Scientist: The target is a TfoX/Sxy family protein from Acidimicrobiia: MGEKGARTTGDAAAAAEHLVDALQSLGAVRSKKMFGGFGIFCDDVMFGLVDSAGAGFFRAADEQIADLEAKGSVGHGRMPYWSISQSELGDEDALMARASVALETARAAKKK

The starting minibinder is: SNMTDEEIIAELNRFAEIVEKDYDAEKRARGFAGFMEELEMFLMAFFEFARKDPDKYPDLVKRSNEMSIVLKEAKSQMEQAQ

Predicted structure:
């Protein structure tokens, strides 16, 4: 895959569309544009996001953080979203396993 | 489809100004969960720009710190309501 070039919401839109397509087996997965990026939802529960540069992140529970750091995932300080690696994006089973945990975590955190 | 960095920063500043003006009104308008989601997206966008050019957007840095406090307070209120 070549370079994405200068940052635009077009790169983020393509990344969000890819995640939505890859995660359809979780349920009613969709994206919503916010602040140049996209929130990734299942049944109106946000469990992932794509930033304006096209980098994807999944919600992580506190107990996952040490393992995610060991695998090279990066977080943003106090935010509960941790990056998705290129190796995870290329491994359907790994991506789905991580996404399932993210959705479970997000559902537990959200009040309805 | 394509937004410039400046357009994204303008959205971030507009959101921060609205929340600073009346935090509780935004919770009522969006629902509590929707408000939390908007704050999370705001902070993720901020951290993206802070990594890229930390000195370029000093007003945004201040506002993101304020919004982080708002998010922490909102999470605390949600936990107390359980």

Colleague: Every structure and binding effect here is computed, presumably a reasonable guess but not a measurement.

Scientist: What does E48D do?

Colleague: Predicted affinity decreases. Binder Glu48, on helix 3, hydrogen-bonds to target Ser52 and the backbone of Ser52 and Ala53, despite the like charge of target Asp51 nearby. The mutant cannot be placed reliably, but aspartate is one carbon shorter and may not reach those partners.

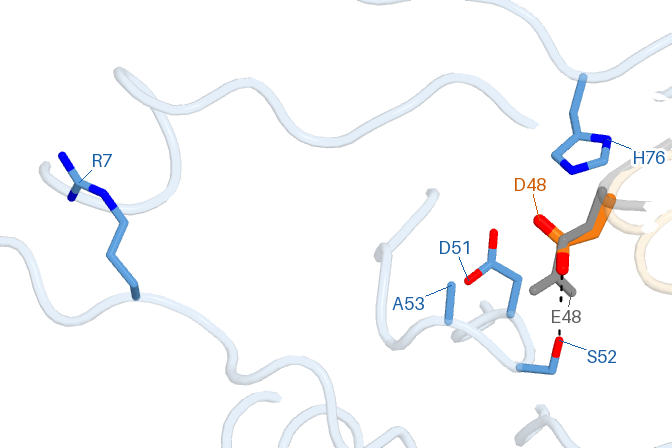
E48D near target Asp51, Ser52 and Ala53, with the old side chain gray, the new one orange and target residues blue. These views use one predicted model apiece and draw its polar contacts as dashes; the discussion ignores those that don't recur across predictions.

Scientist: And L12K/F47D/E48D/M78Y?

Colleague: Computed binding goes down sharply, leaving the placement uncertain. Originally, binder Leu12 rests against target Phe35, binder Phe47 meets target His76 and Met79, and binder Met78 grazes target Ala109. Charging two hydrophobic contacts probably adds to the cost of E48D, though the swaps' shares are unknown.

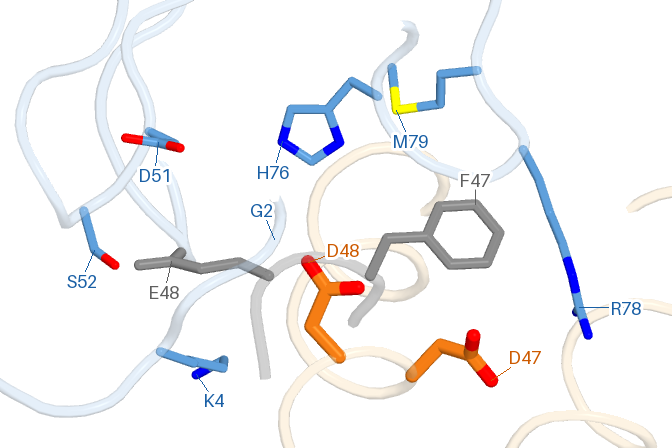
F47D/E48D near target Asp51, Ser52, His76 and Met79.

Scientist: What about M41F?

Colleague: The predicted effect is strongly negative. Binder Met41, on helix 3, nestles among target Met34, Phe35, Gly37, Phe38, Met46 and Leu49. No dependable complex emerges with phenylalanine, whose rigid ring may not fit where a flexible chain does.

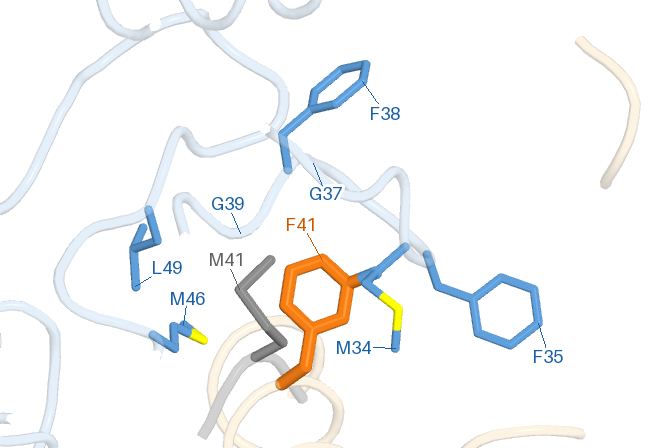
M41F among target Met34, Phe35, Phe38, Met46 and Leu49.

Scientist: And M41E, at the same position?

Colleague: Predicted affinity decreases greatly, with no clear binding arrangement. Glutamate is close to methionine in size, but burying its charge in that oily pocket would presumably be costly.

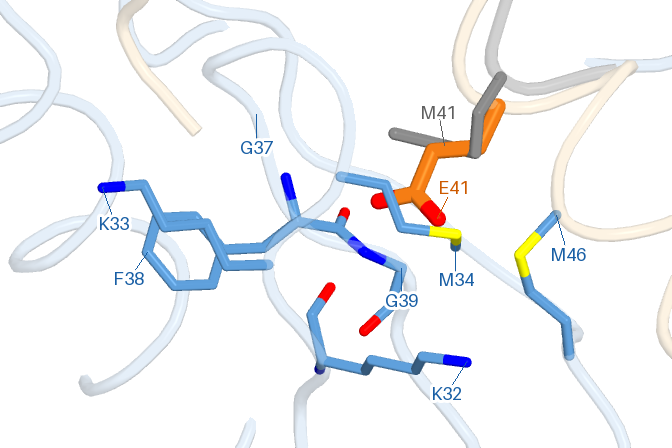
M41E overlaid on the earlier pose, near target Met34, Phe38 and Met46.

Scientist: How does F47Y fare?

Colleague: Computed binding goes up, and this mutant becomes the working design. On binder helix 3, tyrosine lies against target His76 and Met79, as phenylalanine does. Elsewhere, binder Ser1 and Met3 lose backbone hydrogen bonds to target Thr9, and binder Leu71 loses touch with target Met79. These contacts don't explain the gain.

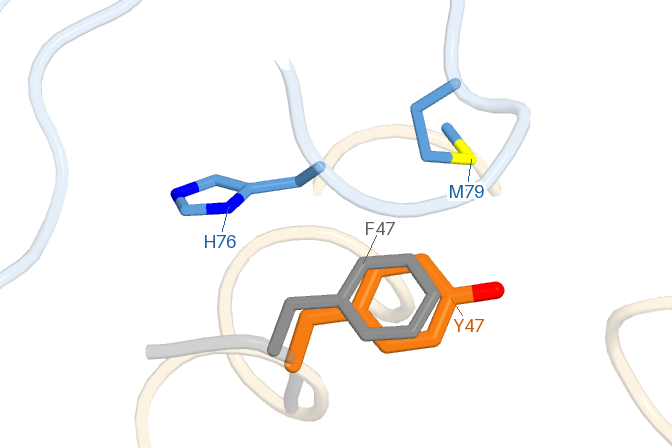
F47Y beside target His76 and Met79.

Scientist: What does L12V do on that background?

Colleague: It has a large negative predicted effect. Binder Leu12 reaches from helix 1 to target Phe35. The mutant's position is unresolved, but valine may be too short to meet the ring, and it also suits helices less well.

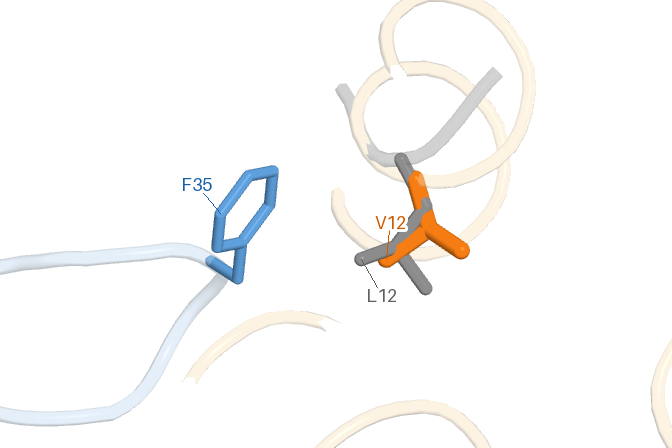
L12V beside target Phe35.

Scientist: And N2S?

Colleague: Predicted affinity is about the same, so the swap is not kept. In the binder's opening loop, Asn2 only brushes target Gly10, while serine brushes Thr9 as well. Binder Ser1 gains a backbone hydrogen bond to target Lys33, without evident benefit.

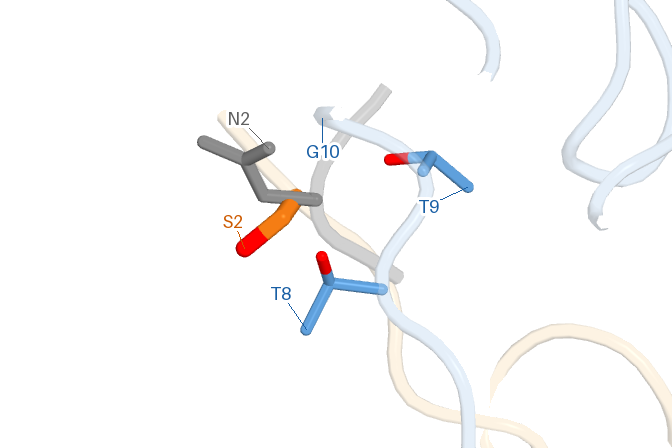
N2S near target Thr8, Thr9 and Gly10.

Scientist: What happens with F15W?

Colleague: Computed binding goes down steeply. Binder Phe15, on helix 1, sits against target Phe35. Tryptophan is also aromatic, but its larger ring may crowd the site; the modelled complex is too uncertain to tell.

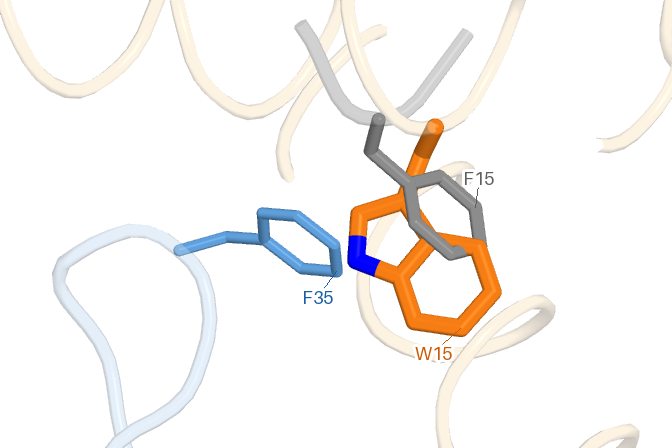
F15W overlaid on the earlier pose, beside target Phe35.

Scientist: How about F32L?

Colleague: Predicted affinity increases, and Leu32 joins Tyr47 in the working design. Neither side chain at this helix 3 position touches the target consistently, although binder Arg51 gains a hydrogen bond to target His76. The benefit may be indirect, perhaps through the binder's internal packing.

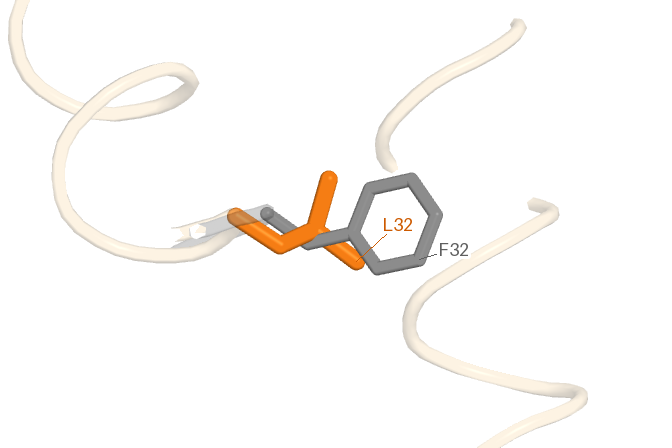
F32L, with no target residue close enough to draw.

Scientist: And L12N?

Colleague: The predicted effect is heavily negative, and the mutant finds no convincing position. Asparagine is shorter and more polar than leucine, a likely mismatch for target Phe35. Together with valine, it suggests that this contact needs both reach and hydrophobicity.

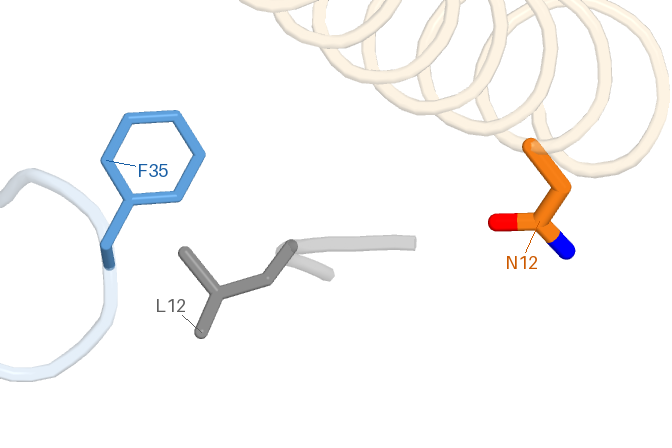
L12N overlaid on the earlier pose, beside target Phe35.

Scientist: What comes of N2Y/M3T/M41E/Y47Q?

Colleague: Computed binding goes far down, and the new contacts are unknown. In the working design, Asn2 has no lasting partner, Met3 touches target Lys33, Met41 fills the hydrophobic pocket, and Tyr47 meets target His76, Gly77 and Met79. M41E is damaging alone and could suffice here, but the other swaps cannot be judged separately.

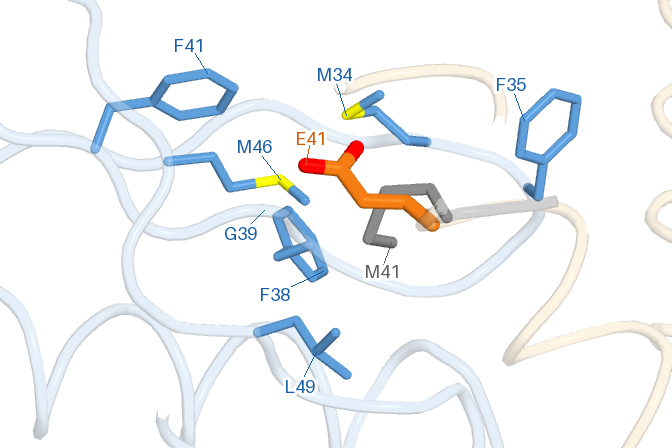
M41E overlaid on the earlier pose, among target Met34, Phe35, Phe38, Met46 and Leu49.

Scientist: What does E11Y do?

Colleague: Predicted affinity decreases sharply. Binder Glu11, on helix 1, hydrogen-bonds to the backbone of target Phe35. A bulky tyrosine probably cannot reproduce that geometry, though there is no trustworthy structure to show it.

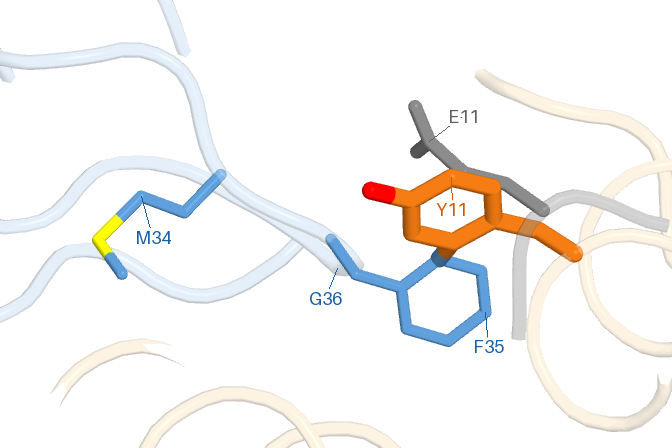
E11Y near target Met34, Phe35 and Gly36.

Scientist: And F15L?

Colleague: The predicted effect is very negative, with the binding mode in doubt. Leucine stays hydrophobic but offers target Phe35 less surface and no aromatic partner. Since tryptophan also fares badly, phenylalanine's particular size and shape seem to matter.

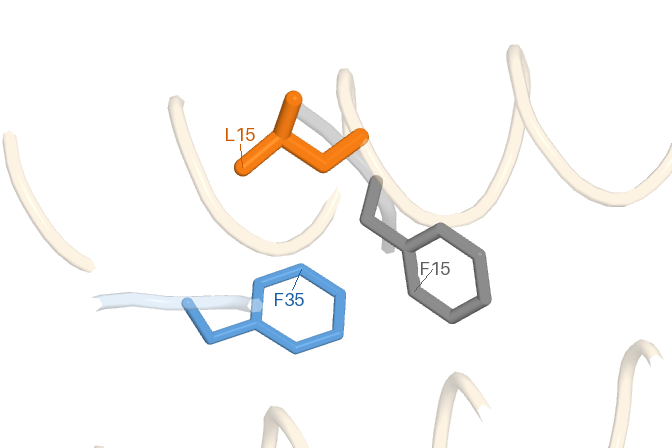
F15L overlaid on the earlier pose, beside target Phe35.

Scientist: What about E6K?

Colleague: Computed binding is essentially unchanged, and the working design keeps Glu6. Neither residue at this helix 1 position has a regular target partner, which may be why reversing the charge is tolerated.

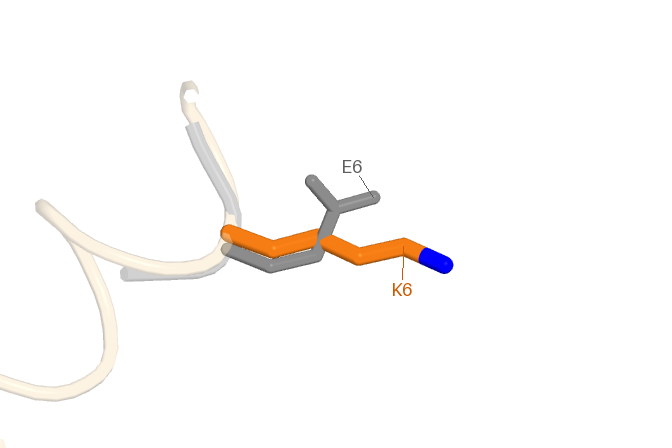
E6K, with no target residue near enough to show.

Scientist: How does M41F/M44D/E48A/P54L turn out?

Colleague: Predicted affinity decreases greatly, with no reliable fit to the target. Besides repeating M41F, this mutant puts a charge at binder Met44, which lies against target Leu49, Phe57, His76, Met79 and Tyr81. Alanine also cannot make the side-chain hydrogen bonds of binder Glu48. Binder Pro54, in a loop, has no persistent target contact. Several swaps could contribute.

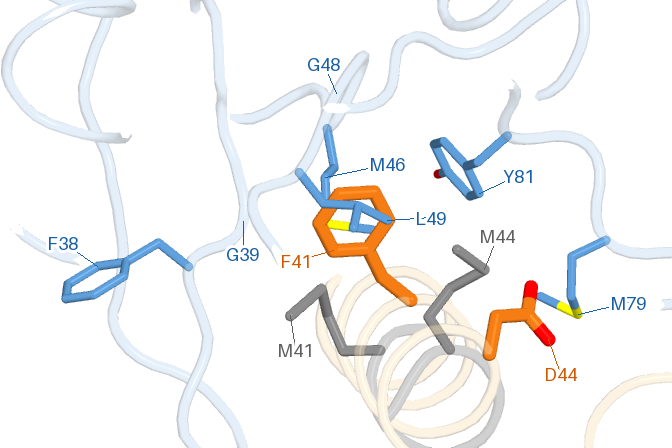
M41F/M44D overlaid on the earlier pose, near target Phe38, Met46, Leu49, Met79 and Tyr81.

Scientist: And E48Y?

Colleague: Computed binding goes down a long way, and the mutant's placement is unclear. Tyrosine removes the like charge beside target Asp51, but probably sacrifices the hydrogen bonds to target Ser52 and Ala53. With aspartate also unfavorable, the site seems to prefer a carboxylate at glutamate's reach.

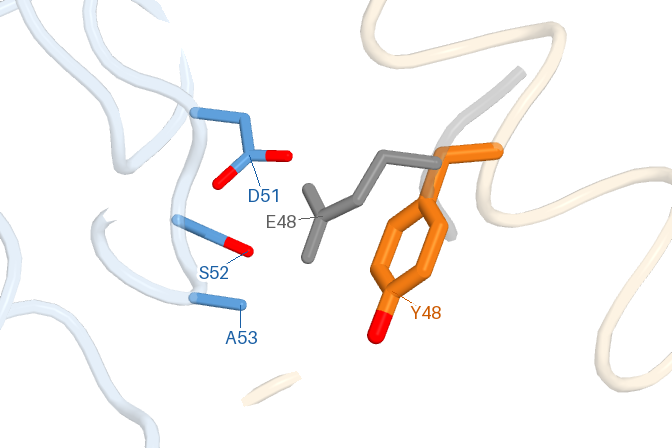
E48Y overlaid on the earlier pose, near target Asp51, Ser52 and Ala53.

Scientist: What happens with E38Y/F42L/S68N/E79D?

Colleague: The predicted effect is positive, and all four swaps enter the working design. On helix 3, binder Glu38 forms a salt bridge with target Lys32 and touches target Met34. Tyrosine instead hydrogen-bonds to that lysine and lies against target Lys32, Met34 and Phe35. Binder Leu42 retains the contact that phenylalanine makes with target Phe35, while positions 68 and 79, on helix 4, have no consistent target contact before or after.

Elsewhere, binder Met3 loses contact with target Lys33, and binder Glu37 loses a hydrogen bond to the backbone of target Met46. The tyrosine's broader packing is a plausible benefit, but no mutant isolates it.

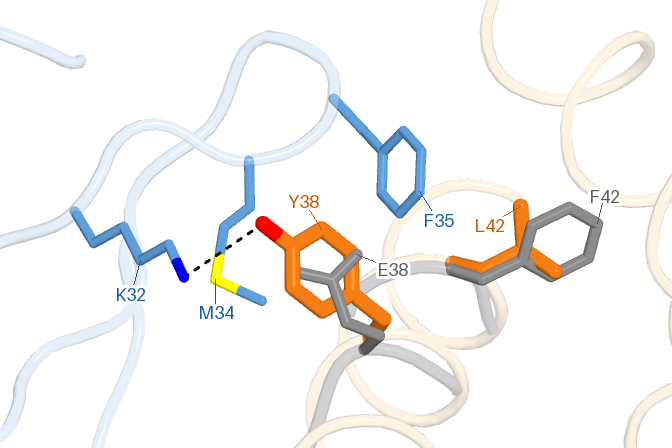
E38Y/F42L beside target Lys32, Met34 and Phe35.

Scientist: Which design is best overall?

Colleague: The one carrying F32L/E38Y/F42L/F47Y/S68N/E79D, with predicted binding far better than the start and a confidently modelled interface: SNMTDEEIIAELNRFAEIVEKDYDAEKRARGLAGFMEYLEMLLMAFYEFARKDPDKYPDLVKRSNEMNIVLKEAKSQMDQAQ

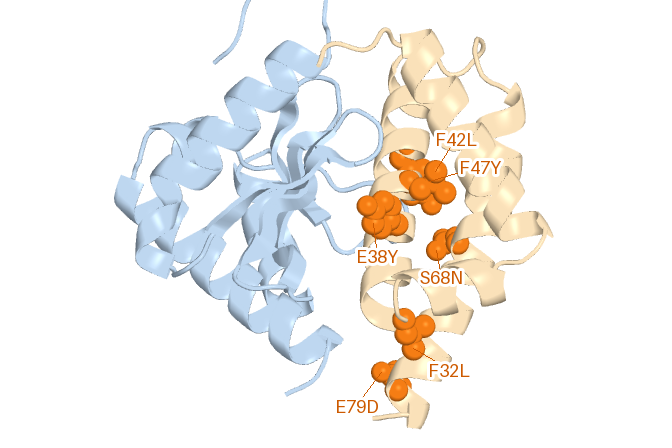
The final complex, with the target pale blue, the binder pale orange and side chains that differ from the start as orange spheres.

Scientist: So what does this target want from a binder?

Colleague: The predictions favor a closely fitted hydrophobic center. Binder Leu12 and Phe15 meet target Phe35, joined by binder Tyr38 and Leu42. A flexible methionine at binder position 41 fills the adjacent pocket, while binder Met44 and Tyr47 cover the patch around target His76 and Met79. Tyrosine is preferred to phenylalanine at 47, as is leucine at the noncontacting position 32.

Around that center, they favor well-placed polar groups: glutamate at binder position 48 for target Ser52 and Ala53, and glutamate over tyrosine at 11, although its hydrogen bond is absent from the final model. Binder Glu40 also pairs with target Arg59 and Tyr81, but no swap tests it.

They disfavor shorter or polar replacements for binder Leu12, resizing Phe15, a rigid ring or negative charge at 41, and a shorter or aromatic side chain at 48. At these positions, even chemically conservative swaps lower predicted affinity.